The target was an archaeal HicA family toxin from a type II toxin-antitoxin system, possibly just one domain of it. The site spanned a helix, neighbouring strands and nearby loops.

Target sequence: MRVYLKTNLKMNRRNLKAIKVVKALEKMGCILVRQTDHGVIVENPKNKKSTNVPTHRDILAVWIYNNIIRQLEIDKEELEQYL

Starting nanobody, numbered sequentially: QLQLVESGGGLVQAGGSMRLSCAASGFISDFNMGWHRQAPGKQRELVAKIFLSLINYDDSVKGRFTISRDNTKNTVYLQMNSLKVEDTAVYYCAAQRYSSGSKKTYWGQGTQVTVSS

The predicted pose of the binder on its target:
């Protein structure tokens, strides 16, 4: 398997544990704002954008993960360095 | 099955300090950890909770109580300063996590805190 293909497949099929995503967002410099019944509100301090990470689910669906990245306007490759 | 054991309770004079500990039988880093208390004849109430970098306190204890944890020791603490008679209660440690879409809450047996005037 080519290195690109193996890396891409691993990232796409990786278990995206909600808590690991929150920890990675913190390492990037995002701020945890508050806990709700269904998740944690996270803010990007550079642009004041925020989104919910649904920690009431153990594993995030890929579309939720991508939506978090889009809503916060953060770099996906940078976030994935911390996963 | 996560087990929780509280310790550190006892008798203390008003204005004094006391530290409660909650030892867990497993890793706690991805749990929402909390302290609750129940005074005689009253409902159990949340005192403090900690989840990742988020900490929340009941208004009645803000500025007096501090929750903390040491993930390497699987232990959560509640430092209680400037204690008042109304803080008298049984204090319970709780751990909560979602796994496979289900919320699971584990409780300790409780430790008595008695504040005398």
């Amino acid at each position: 398997m080519r290195v690109y293909l193996k890396t891409n497949l691993k990232m796409n099929r990786r278990n995206l544990k909600a808590i690991k995503v929150v920890k990675a967002l913190e390492k990037m410099g995002c701020i945890l704002v508050r806990q709700t019944d269904h998740g944690v509100i996270v803010e990007n301090p550079k642009n004041k954008k925020s989104t919910n990470v649904p920690t009431h689910r153990d594993i995030l669906a890929v579309w939720i993960y991508n939506n978090i990245i889009r809503q916060l306007e953060i770099d996906k490759e940078e976030l994935e360095q911390y996963l | 099955q996560l087990q929780l054991v509280e310790s550190g309770g006892g008798l203390v004079q008003a204005g004094g300090s006391m530290r409660l500990s909650c030892a867990a039988s497993g890793f706690i880093s991805d749990f929402n950890m909390g302290w609750h208390r129940q005074a005689p004849g009253k409902q159990r109430e949340l005192v403090a909770k900690i989840f990742l970098s988020l900490i929340n306190y009941d208004d009645s204890v803000k500025g007096r109580f501090t929750i903390s944890r040491d993930n390497t020791k699987n232990t959560v603490y509640l430092q209680m300063n400037s204690l008042k008679v109304e803080d008298t209660a049984v204090y319970y440690c709780a751990a909560q996590r979602y796994s496979s879409g289900s919320k699971k809450t584990y409780w300790g047996q409780g430790t008595q805190v008695t504040v005398s005037s």

The structures were predictions and every ranking was inferred from them, with nothing measured. Each round edited the best design so far, called the reference.

Round 1 tried Phe51Leu + Ser99Val + Ser100Gly + Gly101Ala. In CDR2, Phe51 had rested against target Ile19, Gln35, Val40 and Thr55, while the three CDR3 residues grazed target His56 or Asp58. The variant ranked better and became the reference. Leu51 kept Ile19 and Gln35, Gly100 formed a backbone-to-backbone hydrogen bond with Asp58, and binder Tyr98 gained target Thr55 and Arg57. CDR3 may have fitted more closely, though this round isolated no edit.

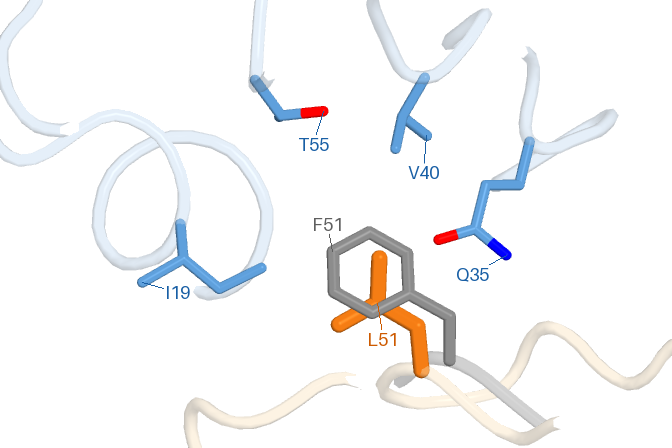
Phe51Leu, old side chain gray and new orange, with target Ile19, Gln35, Val40 and Thr55 in blue. The close-ups each come from a single predicted structure, whose polar contacts are dashed; only those that persist from model to model count as bonds in the text.

Round 2 combined Ser29Trp + Leu52Phe + Ser53Arg + Gly100Tyr. Ser29 had brushed target Lys23, Leu52 lay against target Ile19, Val22, Lys23 and Leu32, and Ser53 and Gly100 hydrogen-bonded to target Glu26 and Asp58, respectively. It ranked far worse. The binder could not be placed reliably, perhaps because four larger side chains crowded the interface.

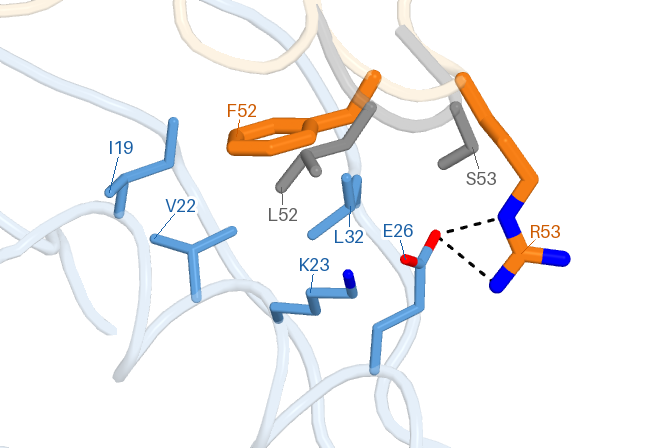
Leu52Phe + Ser53Arg beside target Ile19, Val22, Lys23, Glu26 and Leu32.

Round 3 made Phe31Tyr, at a CDR1 position without a lasting target contact. The ranking hardly moved, so the reference stayed. The added hydroxyl found no steady partner on the target.

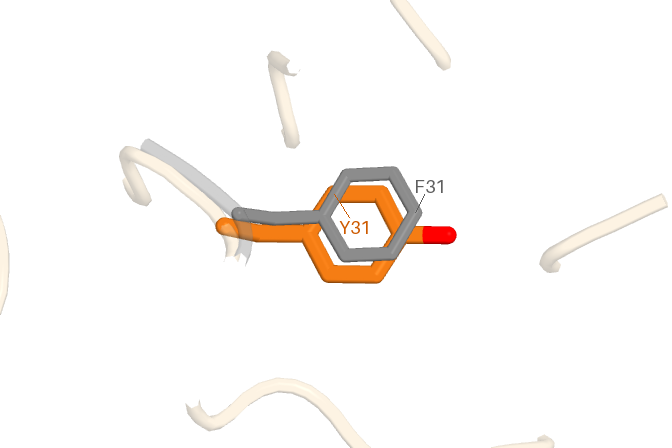
Phe31Tyr, with no target residue nearby.

Round 4 tested Gly100Ser, where glycine had bonded to the backbone of target Asp58. This ranked worse. Ser100 bonded to the backbone of target Thr55 instead, and binder Tyr98 traded target His56 for Ala18, Ile19 and Val40. Glycine probably allowed a loop shape that even a small side chain disturbed.

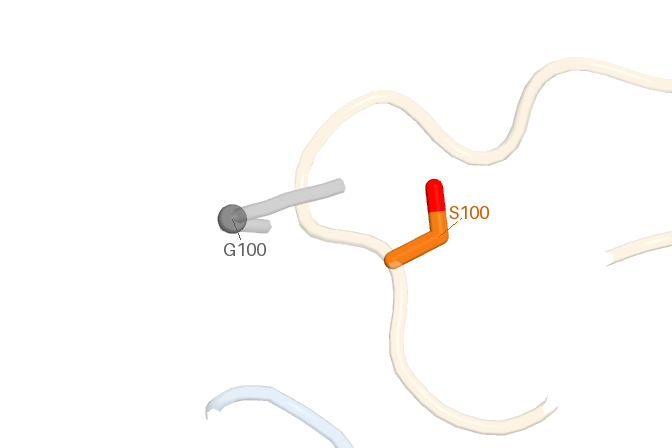
Gly100Ser, with the old binder laid onto the new pose.

Round 5 changed a CDR3 residue with no consistent target contact, through Ser102Val. The two designs ranked about level, and the edit was dropped. Valine did not engage the target either.

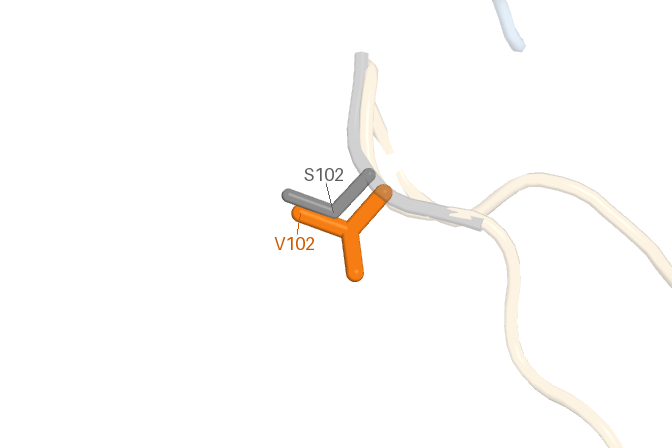
Ser102Val, with no target residue nearby.

Round 6 brought Asn32Ala + Leu51Phe + Ile55Thr + Gly100Arg. Asn32 had hydrogen-bonded to target Gln35, Leu51 touched target Ile19 and Gln35, Gly100 held target Asp58, and Ile55 had no steady partner. The result ranked far worse. Ala32 lost the bond, Phe51 added target Val40, and Arg100 switched to the backbone of target Thr55. That switch echoed round 4 and may have compounded the loss at Gln35.

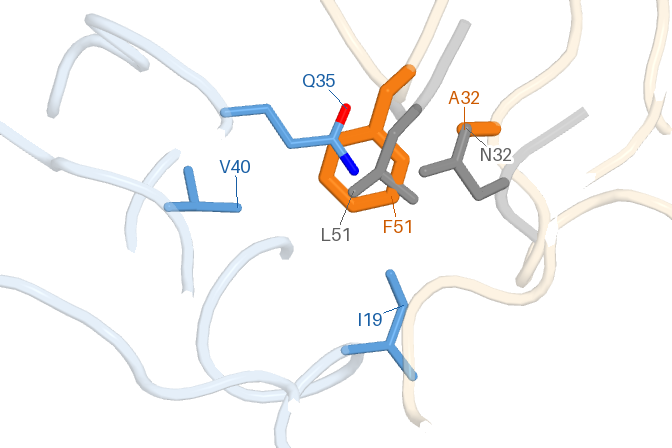
Leu51Phe + Asn32Ala beside target Ile19, Gln35 and Val40.

Round 7 was Phe31Tyr + Asn56Thr + Ala101Gly + Lys104Glu. Asn56 had skimmed target Gln35 and Ala101 target His56, while the others made no regular contact. It ranked worse than the reference. Gly101 grazed target Asp58, but binder Gly100 lost its bond there, and binder Asp30 lost a salt bridge to target Lys23. Consecutive glycines may have loosened CDR3.

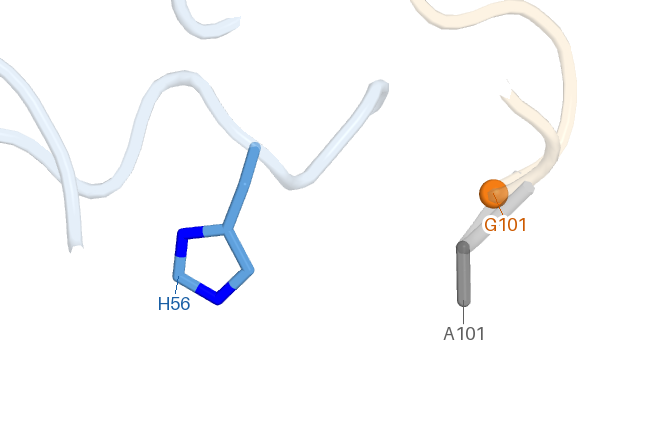
Ala101Gly beside target His56.

Round 8 introduced Asp30Leu + Leu51Lys + Leu52Pro + Leu54Ile. Asp30 had paired with target Lys20 and Lys23, and the three leucines covered the target's helix and strands, including Ile19, Leu32 and Val40. The variant ranked far worse, with no dependable pose. Lost salt bridges, a charge beside nonpolar surface and proline's restricted backbone were all plausible causes.

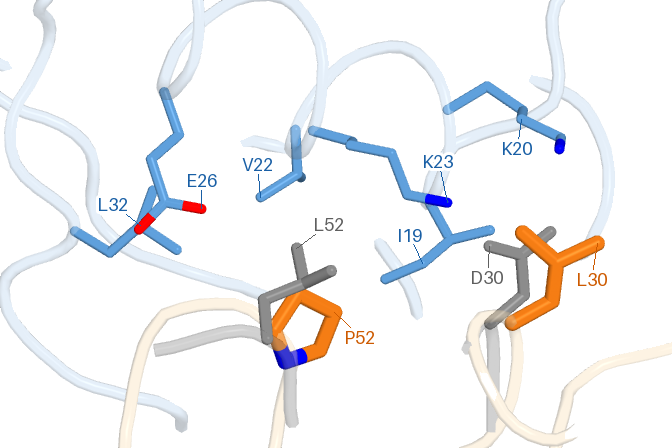
Asp30Leu + Leu52Pro overlaid on the earlier pose, near target Ile19, Lys20, Lys23 and Leu32.

Round 9 applied Asn32Gln + Lys49Ser + Leu52Tyr + Leu54Trp. Asn32 had bonded to target Gln35, which Lys49 only brushed. Leu52 sat against the target helix, and Leu54 against target Leu32, Arg34, Gln35 and Val40. This set ranked far worse. No convincing complex emerged, possibly because the aromatic rings overfilled spaces suited to leucine.

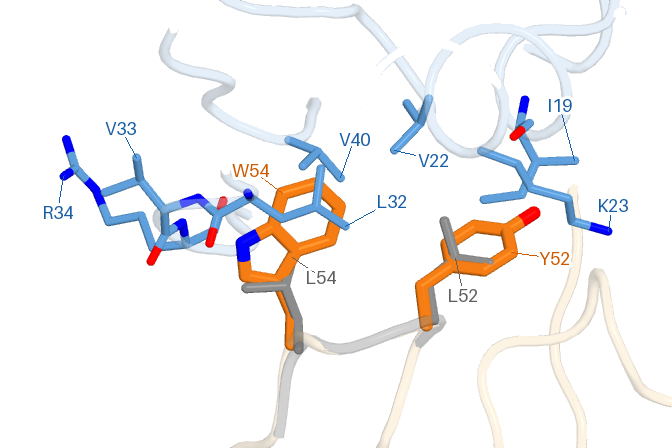
Leu54Trp + Leu52Tyr overlaid on the earlier pose, near target Ile19, Leu32, Arg34 and Val40.

Round 10 tried Phe31Tyr + Asn32Thr + Ile55Lys + Tyr98Thr. Asn32 had bonded to target Gln35 and Tyr98 leaned on target Thr55, His56 and Arg57, while the other two lacked steady contacts. It ranked better, and all four edits entered the reference. Thr32 preserved the Gln35 bond, and Thr98 hydrogen-bonded to the Thr55 backbone while still touching Arg57. Tyr31 and Lys55 remained unengaged. A small polar residue may have suited the target loop, but its contribution was not isolated.

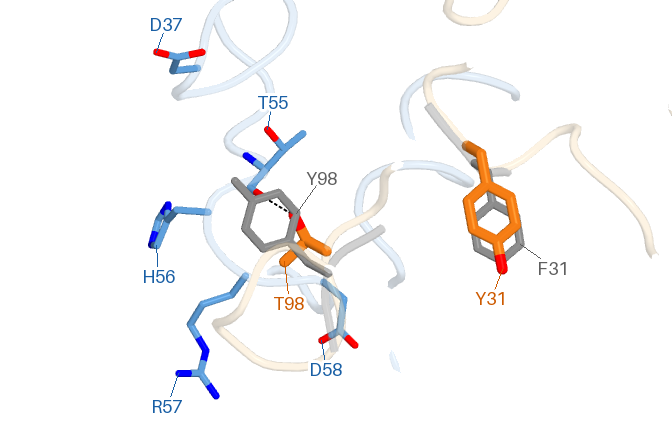
Tyr98Thr + Phe31Tyr with target Asp37, Thr55, His56, Arg57 and Asp58.

Round 11 made Leu54Ser, where leucine had lain along the target strand from Leu32 to Gln35. Alone, this edit ranked far worse and left the pose uncertain. Serine was probably too small and polar to replace leucine's nonpolar surface.

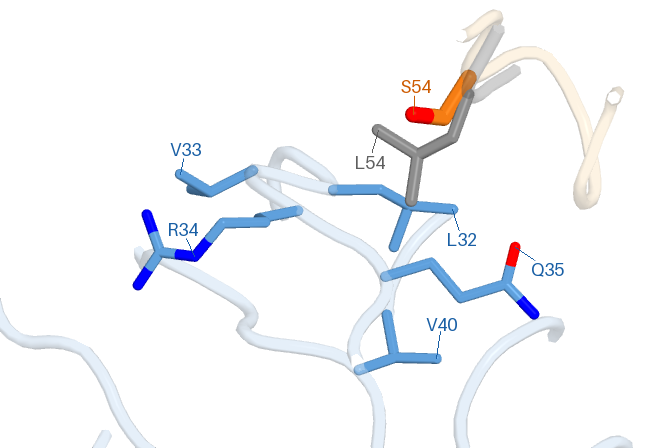
Leu54Ser overlaid on the earlier pose, near target Leu32 to Gln35 and Val40.

Round 12 combined Asp30Leu + Thr32Tyr + Leu51Gln + Leu54Glu. Asp30 had paired with target Lys23, Thr32 and Leu51 met target Gln35, and Leu54 followed the target strand. The design ranked far worse. Its placement was unresolved, but making two interface leucines polar while removing a salt bridge was likely costly.

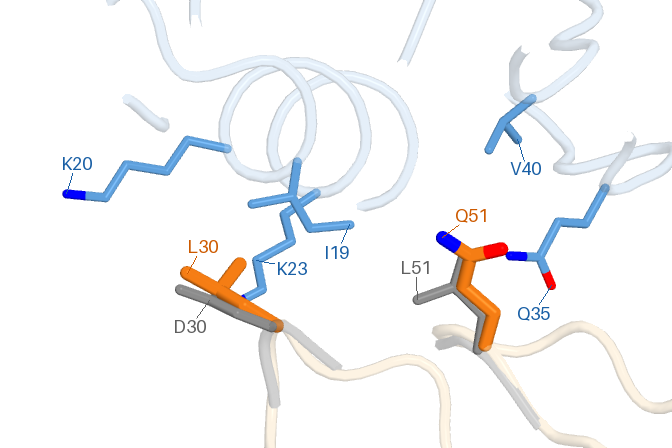
Asp30Leu + Leu51Gln overlaid on the earlier pose, near target Ile19, Lys23 and Gln35.

Round 13 tested Leu51Thr + Thr98Tyr + Gly100Tyr + Ala101Thr. Leu51 had touched target Gln35, and the three CDR3 residues held target Thr55, Arg57 and Asp58. Together the edits ranked far worse, yielding no trustworthy pose. Added bulk may have kept CDR3 from reaching the target's backbone.

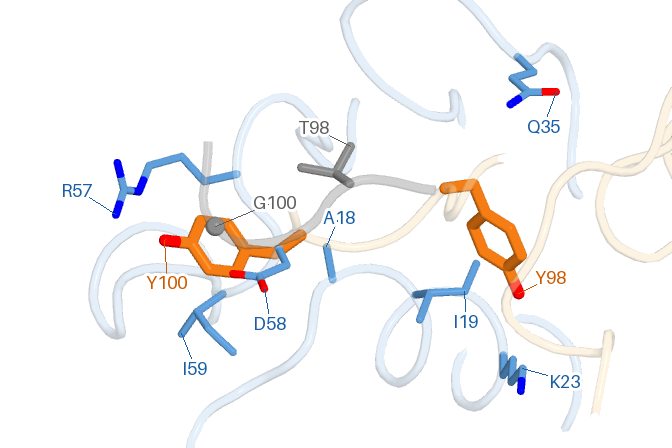
Gly100Tyr + Thr98Tyr overlaid on the earlier pose, near target Ile19, Arg57 and Asp58.

Round 14 made Leu54Phe, replacing the leucine that contacted target Leu32, Val33, Arg34 and Gln35. Phenylalanine ranked far worse, and the binder had no reliable placement. Taken with serine's result, this suggested that size and shape mattered here, and hydrophobicity alone was not enough.

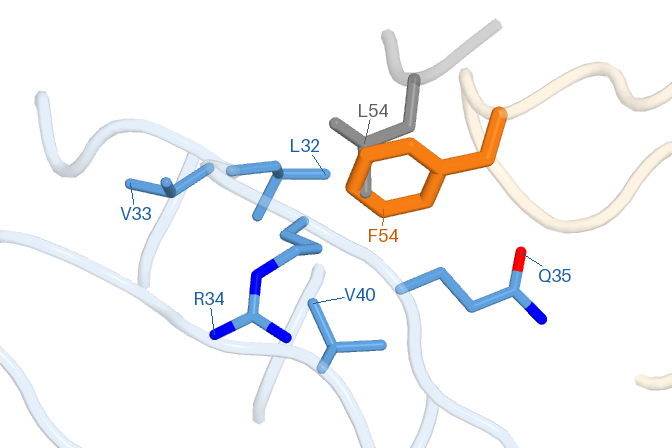
Leu54Phe beside target Leu32 to Gln35 and Val40.

Round 15 brought Ser29Arg + Thr32Val + Leu51Val + Ser53Leu. Ser29, Thr32 and Ser53 had hydrogen-bonded to target Lys23, Gln35 and Glu26, respectively, and Leu51 rested on Gln35. The combination ranked far worse. No clear pose remained, plausibly because three hydroxyls were gone and arginine put positive charge near Lys23.

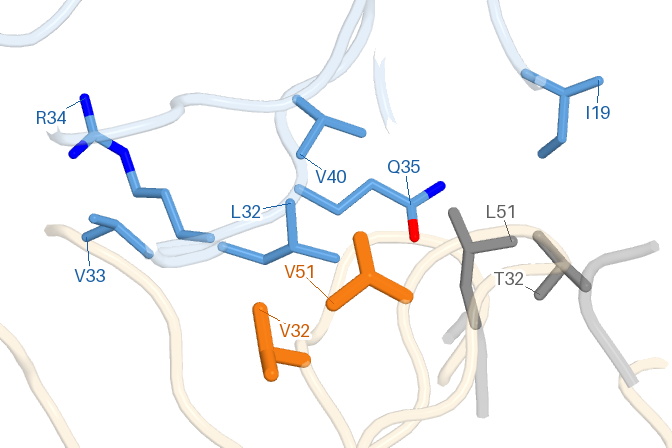
Leu51Val + Thr32Val near target Ile19, Leu32, Gln35 and Val40.

Round 16 tried Gly100Met, where the glycine backbone had been hydrogen-bonded to target Asp58. It ranked far worse. Met100 merely grazed target Thr55 and His56, and binder Thr98 lost its hold on target Thr55 and Arg57. As with serine, a side chain here seemed to displace the loop.

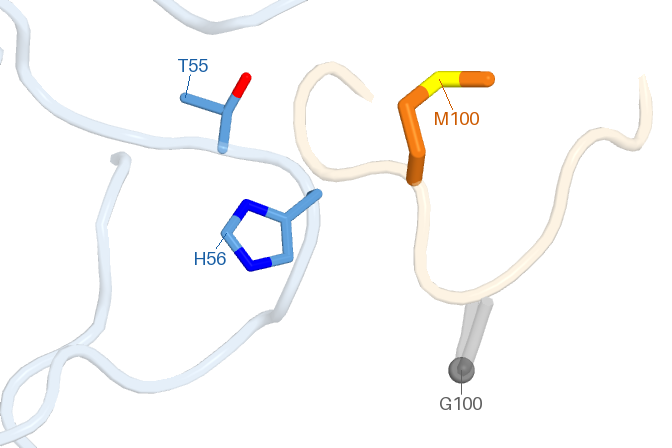
Gly100Met near target Thr55 and His56, with the old binder laid onto the new pose.

Round 17 made Asn56Thr, at a CDR2 position that by then had no stable target contact. The variant ranked better and became the reference. Thr56 made no steady contact either, so the contacts did not explain the gain.

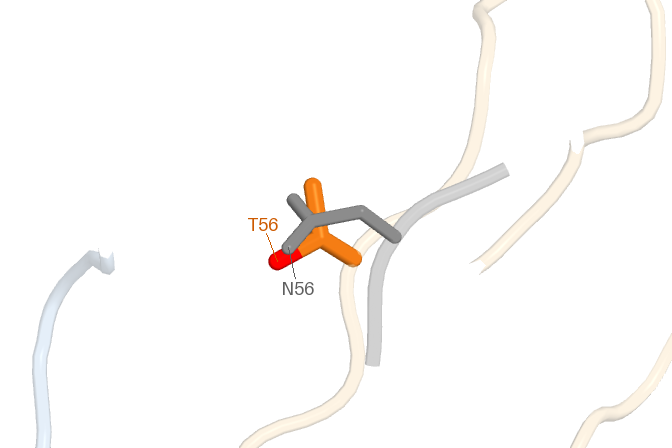
Asn56Thr, with no target residue nearby.

That design was the best overall, ranking far better than the start with a confidently predicted interface. It carried Phe31Tyr + Asn32Thr + Phe51Leu + Ile55Lys + Asn56Thr + Tyr98Thr + Ser99Val + Ser100Gly + Gly101Ala.

Final sequence: QLQLVESGGGLVQAGGSMRLSCAASGFISDYTMGWHRQAPGKQRELVAKILLSLKTYDDSVKGRFTISRDNTKNTVYLQMNSLKVEDTAVYYCAAQRTVGASKKTYWGQGTQVTVSS

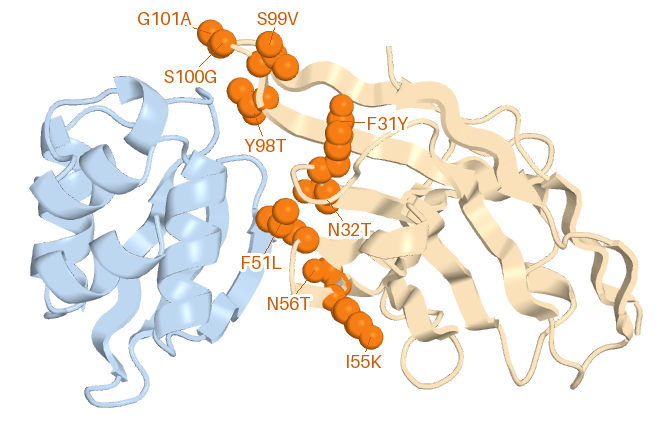
The final complex, target pale blue and binder pale orange, with side chains that differ from the start as orange spheres.

The predictions favored binder leucines at 51, 52 and 54, covering target Ile19, Val22 and Lys23 and the strand from Leu32 to Gln35. Around them, the best design used short polar side chains: Asp30 for target Lys23, Thr32 for target Gln35 and Ser53 for target Glu26. In CDR3, small residues were favored, with Thr98 bonding to target Thr55, Gly100 to target Asp58, and Ala101 resting on target Arg57. Among these interface residues, Leu54 and Gly100 had the firmest support, since the others were only changed in groups. The things to avoid, by these predictions, were a side chain at 100, a small polar or aromatic residue at 54 and, less certainly, extra bulk at 52 or removal of the surrounding polar contacts.